The binding site on this CBS-domain-containing protein from Magnetobacterium mixes aromatic rings, backbone groups and charges of both signs. A binder must cover the greasy parts while compensating polar groups for the water they lose.

Target sequence: MIGDKKVQEMMVDIFEMPHIPYWFTIKQALRLLRKSYPDVKSYPYSMMILVFDEKYHLLGSVSIQEILRGLEPEILSPAMLVGAFKDDCQLPATSWEALFDIKGKEVLQHPVSEIMTPIDTFVNHDDPVTKAAYMMFCHNIPILPVLEGKKKLLGIIRMADIFHCIAAAI

Starting minibinder, 77 residues: MSKKLKKRRKKFEKLGEKNKIKDFSNPDAILEITFDDDEDNLLSEESEELVDRALDWAEEQKKKGKKVVVIFKLSDN

Structure prediction before any mutation:
Amino acid sequence: MIGDKKVQEMMVDIFEMPHIPYWFTIKQALRLLRKSYPDVKSYPYSMMILVFDEKYHLLGSVSIQEILRGLEPEILSPAMLVGAFKDDCQLPATSWEALFDIKGKEVLQHPVSEIMTPIDTFVNHDDPVTKAAYMMFCHNIPILPVLEGKKKLLGIIRMADIFHCIAAAI
Amino acid sequence: MSKKLKKRRKKFEKLGEKNKIKDFSNPDAILEITFDDDEDNLLSEESEELVDRALDWAEEQKKKGKKVVVIFKLSDN
Repeated sequence: MIGDKKVQEMMVDIFEMPHIPYWFTIKQALRLLRKSYPDVKSYPYSMMILVFDEKYHLLGSVSIQEILRGLEPEILSPAMLVGAFKDDCQLPATSWEALFDIKGKEVLQHPVSEIMTPIDTFVNHDDPVTKAAYMMFCHNIPILPVLEGKKKLLGIIRMADIFHCIAAAI
Repeated sequence: MSKKLKKRRKKFEKLGEKNKIKDFSNPDAILEITFDDDEDNLLSEESEELVDRALDWAEEQKKKGKKVVVIFKLSDN
């Protein structure tokens, strides 16, 4: 049964995850994702990078969504989208075809810390996988760091890992 | 280190200290690369090539079954 599975059985080892410091640029994060996930179309929602401080304490994560949002911050930031939604999602001051025309743009030099999703919720390695699933929905996050004890980072568990676990039980 | 980068560094060091969630215990190797804190140097082709070489090294070690980590740092001046 899925309820008998522990997080440590389904987690991705921390050594398998791409990781960068918070001052890396969006350009560098894009290049790392391409190198780490060469078959982008097969597993787009599993593509992510962990972001650390210089003492290598976990700060957050960057996925495809954070990168795309960061490539058009004047249009796609959460604050801007609140305004756009009130305006029936009309595109402000540009054409649809101009979106993501980023060649040579300064935005590529912005640090990943400006686009990352902070991580402040976690599970323990011996927690049931079903608890990890519940916590992801409660906090509206697709990934949880997996700890041993209070501070030892063993890896991460992703929504896709839980889906595979459920699918394998069928 | 530029004044903007020093401000950002202090902000995230406080967040990182609050979290203190880490562990790359028992790696077979650690590759540590330190960059000058000059933004032009950080964005240079030479720095990007060094990052790529470090990541390629890590991938090659992983194919050999090794647990490795690459740590990218900024100099303190």

All structures and outcomes here are computed, not measured. Each round makes substitutions in the parent sequence, the best binder so far.

## Round 1

Phe12 touches target Tyr22, Leu59, Ser113 and Met116; Leu43 touches target Gln109. Is Phe12→Tyr/Leu43→Lys expected to bind less well than the parent sequence?

Result: Yes, weaker binding is predicted, so the parent stays. Contacts persist and Tyr12 adds a hydrogen bond to the target's Ser113 backbone, leaving the decline unexplained.

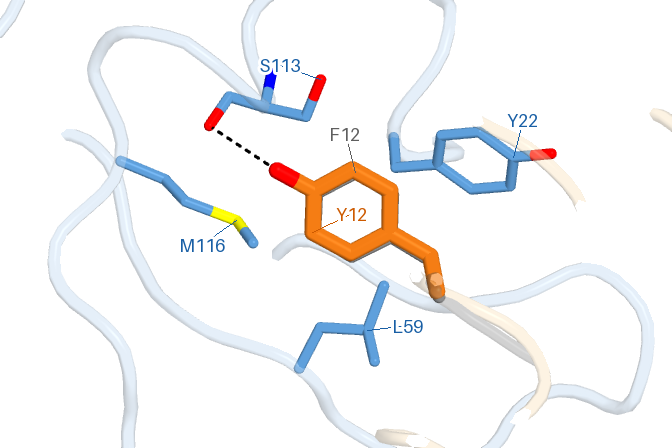
Phe12→Tyr (old side chain gray, new orange) with target Tyr22, Leu59, Ser113 and Met116 (blue). Only one of the repeated predictions is pictured each time, with dashes for its possible hydrogen bonds; the text follows the consensus of the predictions, so the two can differ.

## Round 2

Phe35 touches target Trp23, Asp52 salt-bridges target Arg31, and binder Ser25 and Lys62 are peripheral. Is Ser25→Glu/Phe35→Tyr/Asp52→Gln/Lys62→Glu an upgrade or a downgrade?

Result: A large predicted downgrade. No reliable complex emerges, so blaming the loss of Asp52's charge is conjecture.

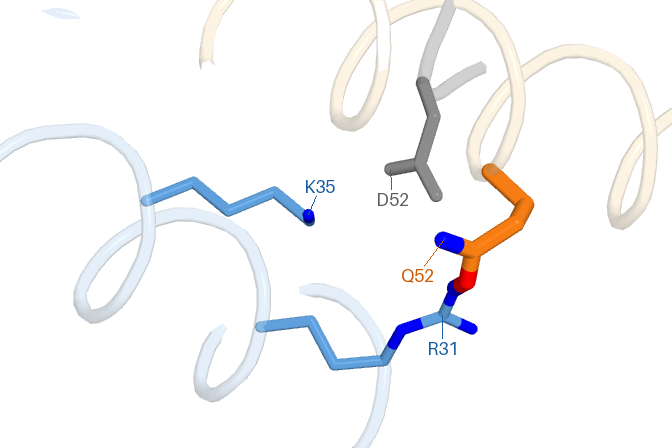
Asp52→Gln with target Arg31 and Lys35.

## Round 3

Phe12 lies against target Tyr22, Asn19 hydrogen-bonds to target Leu58 and Lys151, and Asp23 pairs with target Lys152. Does Phe12→Tyr/Asn19→Arg/Asp23→Asn damage predicted binding?

Result: It doesn't; predicted binding improves, and this becomes the parent sequence. Tyr12, Arg19 and Asn23 hydrogen-bond to the target backbone at Ser113, Ile119 and Leu153, respectively. These bonds may help, though none is tested alone.

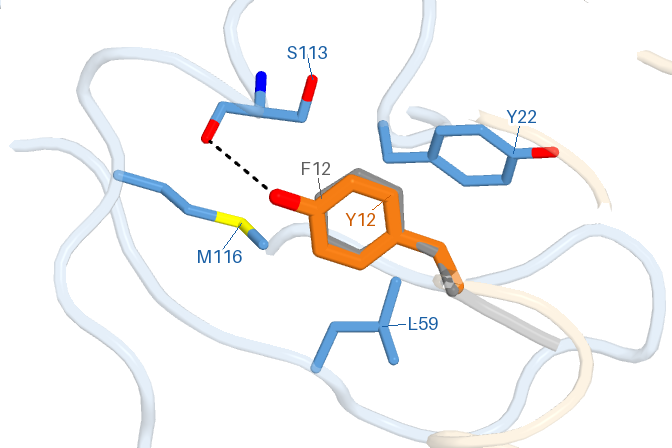
Phe12→Tyr with target Tyr22, Leu59, Ser113 and Met116.

## Round 4

In the first helix, Arg9 meets target Tyr22 and Glu54, and Arg19 meets target Ile119 and Asp120. Is Arg9→Phe/Arg19→Ile expected to weaken binding?

Result: Yes, much weaker binding is predicted. The binder cannot be placed reliably, perhaps because hydrocarbon side chains cannot replace the arginines' salt bridge and hydrogen bond.

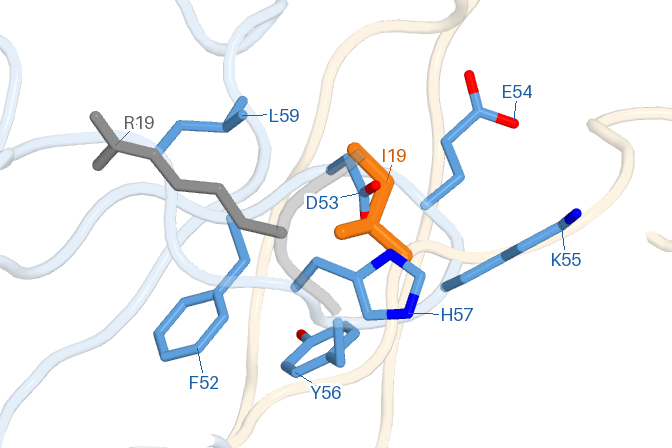
Arg19→Ile, overlaid on the parent's pose, with target Tyr56, His57 and Leu59.

## Round 5

In the third helix, Asp52 pairs with target Arg31, while Lys62 grazes target Phe15. Is Asp52→Asn/Lys62→Tyr an upgrade or a downgrade?

Result: A large predicted downgrade. Tyr62 engages target Phe15, but Asn52 loses the salt bridge. Both neutral replacements of Asp52 accompany steep declines, suggesting its charge matters.

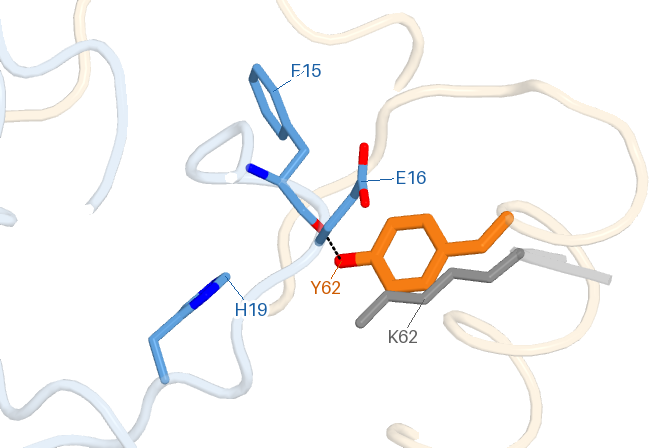
Lys62→Tyr with target Phe15, Glu16 and His19.

## Round 6

Arg19 and Asn23 bond to the target backbone; loop residue Phe24 nestles among target Ile14, Phe15, His19, Phe52 and Tyr56. Does Arg19→Ala/Asn23→Gln/Phe24→Leu damage modelled binding?

Result: It does; predicted binding suffers greatly. Ala19 loses its hydrogen bond, Gln23 bonds through its backbone instead, and Leu24 trades target His19 and Phe52 for Leu153. Leucine may fill this aromatic pocket poorly.

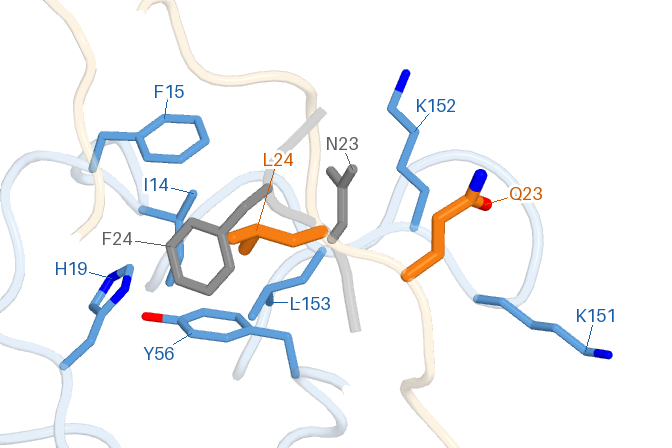
Phe24→Leu/Asn23→Gln, parent overlaid on the new pose, with target Phe15, Tyr56 and Leu153.

## Round 7

Binder Phe24 occupies that pocket, Leu42 touches target Trp23, and the Gly16 and Val70 backbones bond to target His57 and Tyr56. Is Gly16→Ala/Phe24→Lys/Leu42→Val/Val70→Ile predicted to bind less well?

Result: Yes, far weaker binding is expected, with no dependable structure. Burying lysine's charge among rings is one plausible cost.

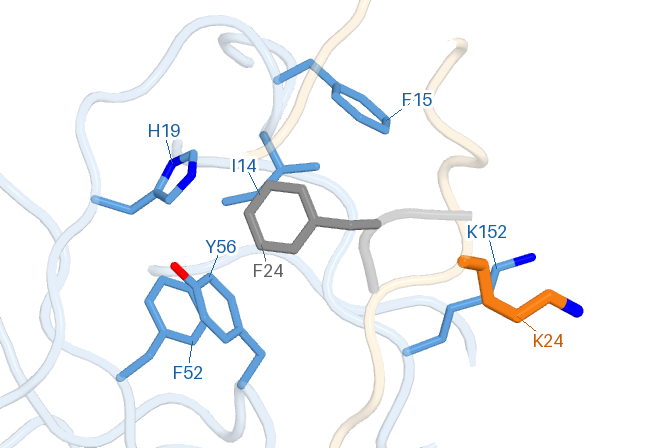
Phe24→Lys, overlaid on the parent's pose, with target Phe15, Phe52 and Tyr56.

## Round 8

Arg8 meets target Tyr22, Pro111 and Glu114, and Arg19 bonds to target Ile119. Binder Phe24 and Val69 both touch target His19. Is Arg8→Lys/Arg19→Gln/Phe24→Leu/Val69→Ile an upgrade or a downgrade?

Result: A large computed downgrade. Ile69 gains packing, but Lys8 keeps only its salt bridge, Gln19 loses the hydrogen bond, and Leu24 again misses target His19 and Phe52. The echo of round 6 implicates binder positions 19 and 24.

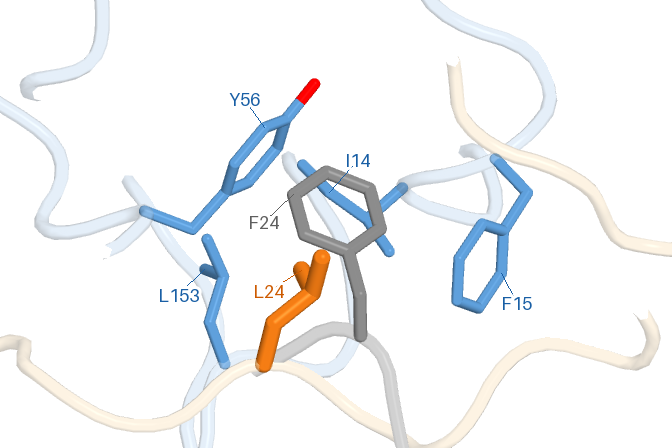
Phe24→Leu, parent overlaid on the new pose, with target Ile14, Tyr56 and Leu153.

## Round 9

Loop residue Lys22 lies against target Tyr56 and His57, and helical Val51 against target Phe24. Does Lys22→Ser/Val51→Ile damage predicted binding?

Result: It doesn't; modelled binding improves, and both substitutions carry forward. Ser22 keeps the backbone pairing with target Lys151 and Leu153 and adds a hydrogen bond to the target's Tyr56 backbone. That bond, or Ile51's extra bulk against target Phe24, may explain the gain.

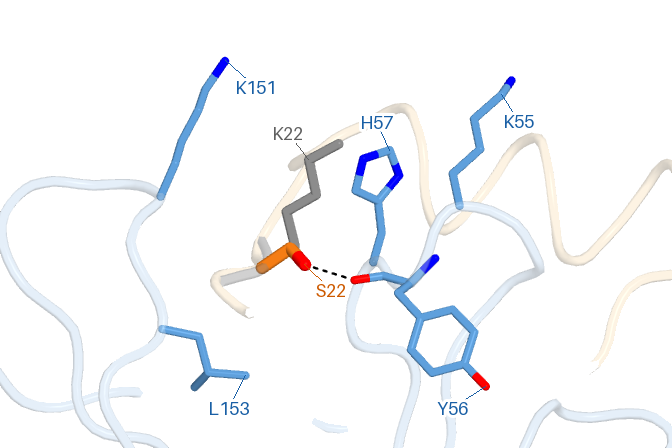
Lys22→Ser with target Tyr56, His57, Lys151 and Leu153.

## Round 10

Lys20 touches target His57, Ile21 sits among target Leu58, Phe122, Leu147 and Leu153, and Ile71 touches target Tyr56. Is Lys20→Glu/Ile21→Asn/Ile71→Trp expected to weaken binding?

Result: Yes, much weaker binding is predicted. Asn21 and Trp71 find hydrogen bonds, but these probably cannot repay the loss of Ile21's hydrophobic packing and backbone pairing.

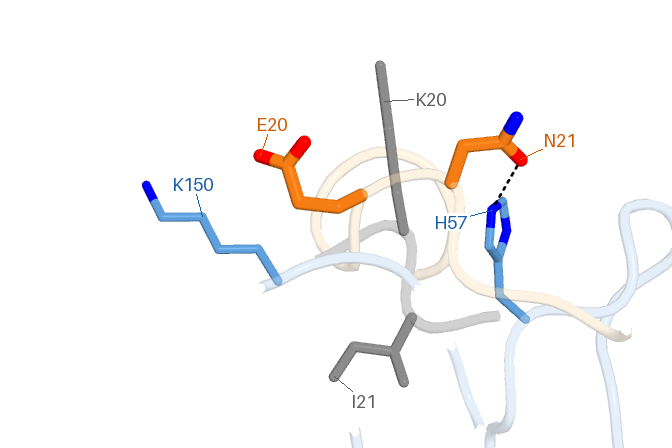
Ile21→Asn/Lys20→Glu, parent overlaid on the new pose, with target His57 and Lys150.

## Round 11

Glu17 salt-bridges target Lys55; Glu59 meets target Lys35 and Ser36. Is Glu17→Ile/Glu59→Lys an upgrade or a downgrade?

Result: A large predicted downgrade. Ile17 finds target Leu59 and Pro118, while Lys59 makes little contact. Removing acids beside target lysines is the likely cost.

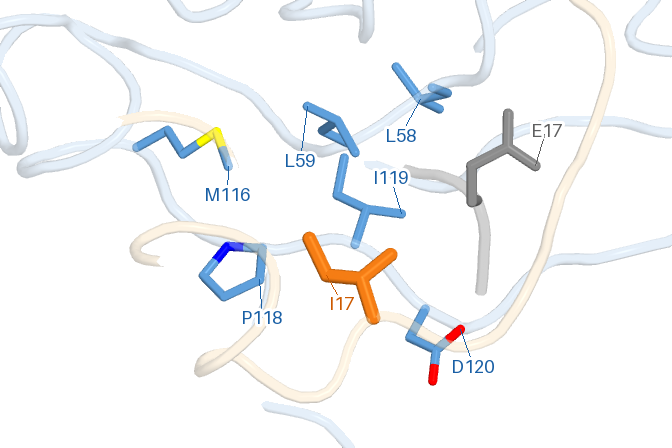
Glu17→Ile, parent overlaid on the new pose, with target Leu59 and Pro118.

## Round 12

Glu13 sits against like-charged target Asp53 and Glu54, bonding to the latter's backbone; Ile51 touches target Phe24. Does Glu13→Val/Ile51→Val damage computed binding?

Result: It does; predicted binding suffers greatly. Val13 scarcely reaches the target, while Val51 keeps its partner. Glu13's contacts may outweigh the repulsion, or Ile51's bulk may matter.

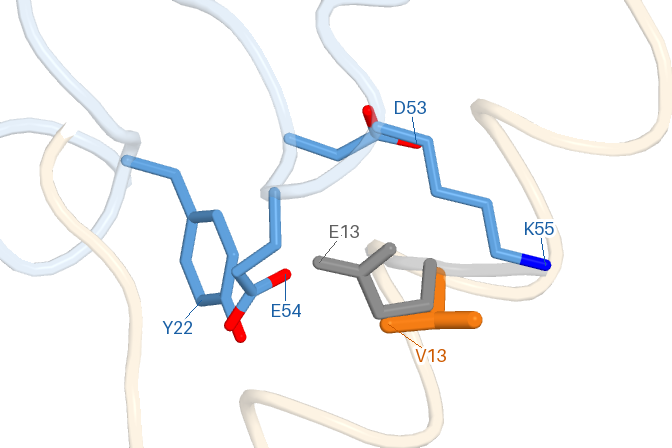
Glu13→Val with target Tyr22, Asp53 and Glu54.

## Round 13

Glu17 pairs with target Lys55; binder Leu55 rests on target Leu32 and Lys35. Is Glu17→Lys/Leu55→His expected to bind less well than the parent sequence?

Result: Yes, weaker binding is predicted. Lys17 forfeits the salt bridge, a likely cost. His55 keeps both neighbours but may be too polar for them.

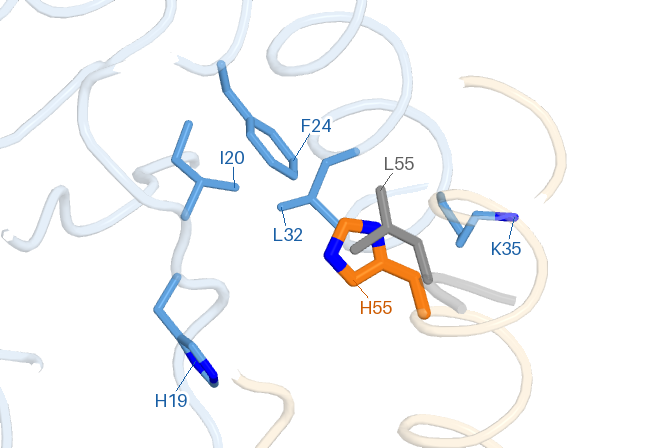
Leu55→His with target Phe24, Leu32 and Lys35.

## Round 14

Lys62 skims target Phe15, and the binder's Lys67 leans on it. Is Lys62→Arg/Lys67→Gln an upgrade or a downgrade?

Result: A predicted downgrade. Arg62 remains peripheral and Gln67 keeps its partner, so the contacts offer no clear explanation.

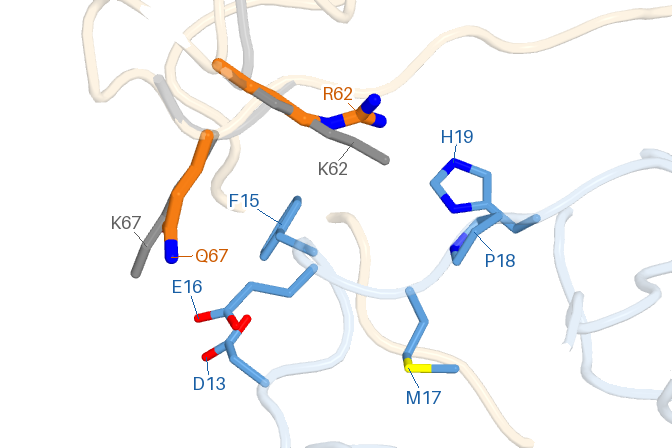
Lys62→Arg/Lys67→Gln with target Asp13, Phe15 and His19.

## Round 15

Binder Lys20, Pro27 and Glu48 meet target His57, Phe15 and Lys27, respectively; Leu55 touches target Leu32 and Lys35. Does Lys20→Gly/Pro27→Ala/Glu48→Asp/Leu55→Phe damage modelled binding?

Result: It doesn't; predicted binding improves, and all four join the parent sequence. Gly20 makes little contact and Ala27 keeps its partner. Asp48 retains the salt bridge and bonds to target Gln28, while Phe55 also reaches target Phe24. Either addition could contribute.

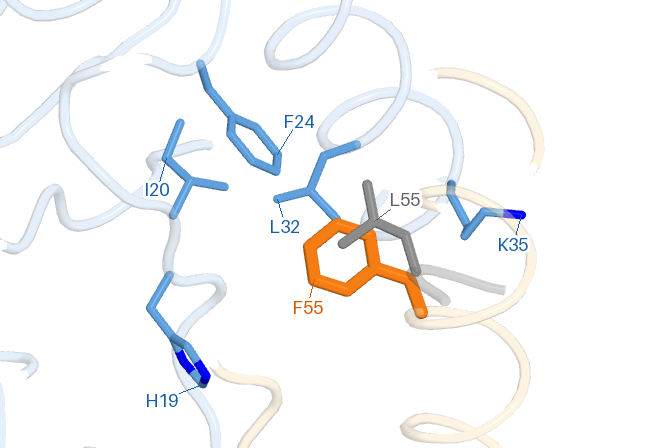
Leu55→Phe with target Phe24, Leu32 and Lys35.

## Round 16

Leu15 touches target Leu59, binder Phe24 fills the aromatic pocket, and strand residue Phe72 covers target Pro21, Trp23 and Phe24. Is Leu15→Tyr/Phe24→His/Phe72→Leu predicted to weaken binding?

Result: Yes, weaker binding is expected. Tyr15 adds a bond to target Asp120 and Leu72 keeps its neighbours, but His24 retains only target Tyr56. Lost pocket packing again seems responsible.

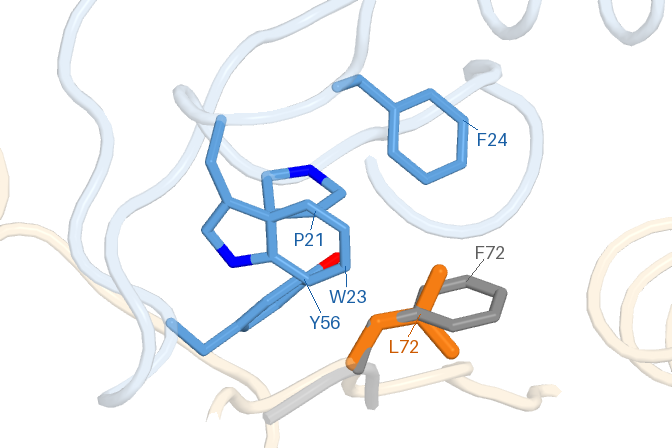
Phe72→Leu with target Pro21, Trp23 and Phe24.

## Round 17

Arg19 and Ser22 bond to the target backbone at Ile119 and Tyr56; Asp48 engages target Lys27 and Gln28. Is Arg19→Asn/Ser22→Asp/Asp48→Gln an upgrade or a downgrade?

Result: A large predicted downgrade. Asn19 switches to target Leu58, Asp22 keeps only its backbone pairing, and Gln48 loses both interactions. These polar losses probably add up.

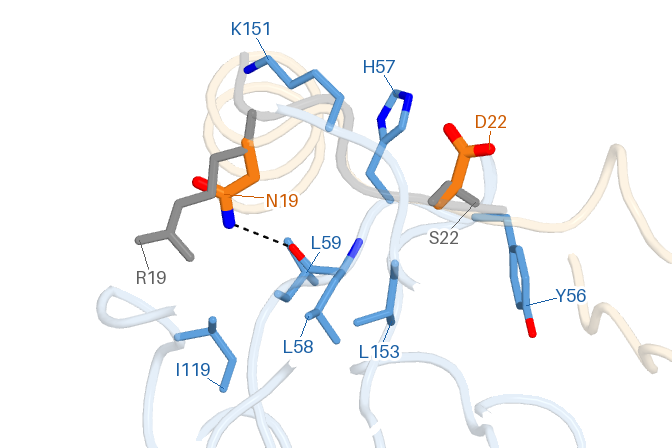
Ser22→Asp/Arg19→Asn, parent overlaid on the new pose, with target Tyr56, Leu58 and Ile119.

## What this target wants

The best design combines rounds 3, 9 and 15 and is predicted to bind far better than the start.

Final sequence: MSKKLKKRRKKYEKLGEKRGISNFSNADAILEITFDDDEDNLLSEESDELIDRAFDWAEEQKKKGKKVVVIFKLSDN

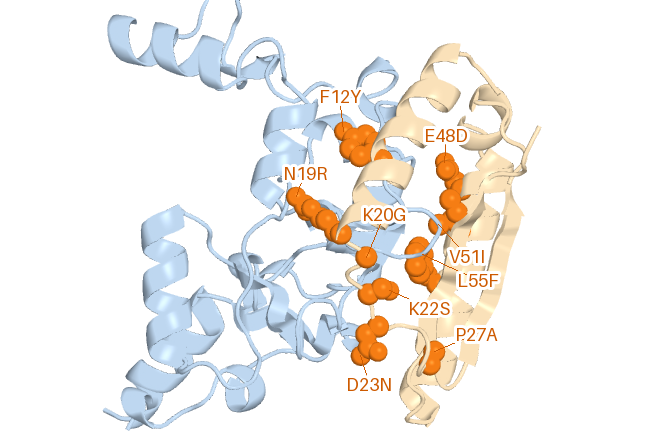
The final complex, target pale blue and binder pale orange, with substituted side chains as orange spheres.

The predictions favor a binder loop with two hydrophobic anchors: Ile21 against target Leu58 and Phe122, and Phe24 in the aromatic pocket. Between them, small polar Ser22 and Asn23 bond to the target backbone.

In the binder's helices, they favor Arg19's long reach to target Ile119, bulky Ile51 and Phe55 over target Phe24, and acids at 17, 48 and 52 facing target Lys55, Lys27 and Arg31. Binder Arg9 and Glu13 also appear worth keeping.

They disfavor removing those acids, making binder position 21 polar, or replacing binder Phe24 with leucine, histidine or lysine. Because every round changes several residues, each of these preferences remains an inference.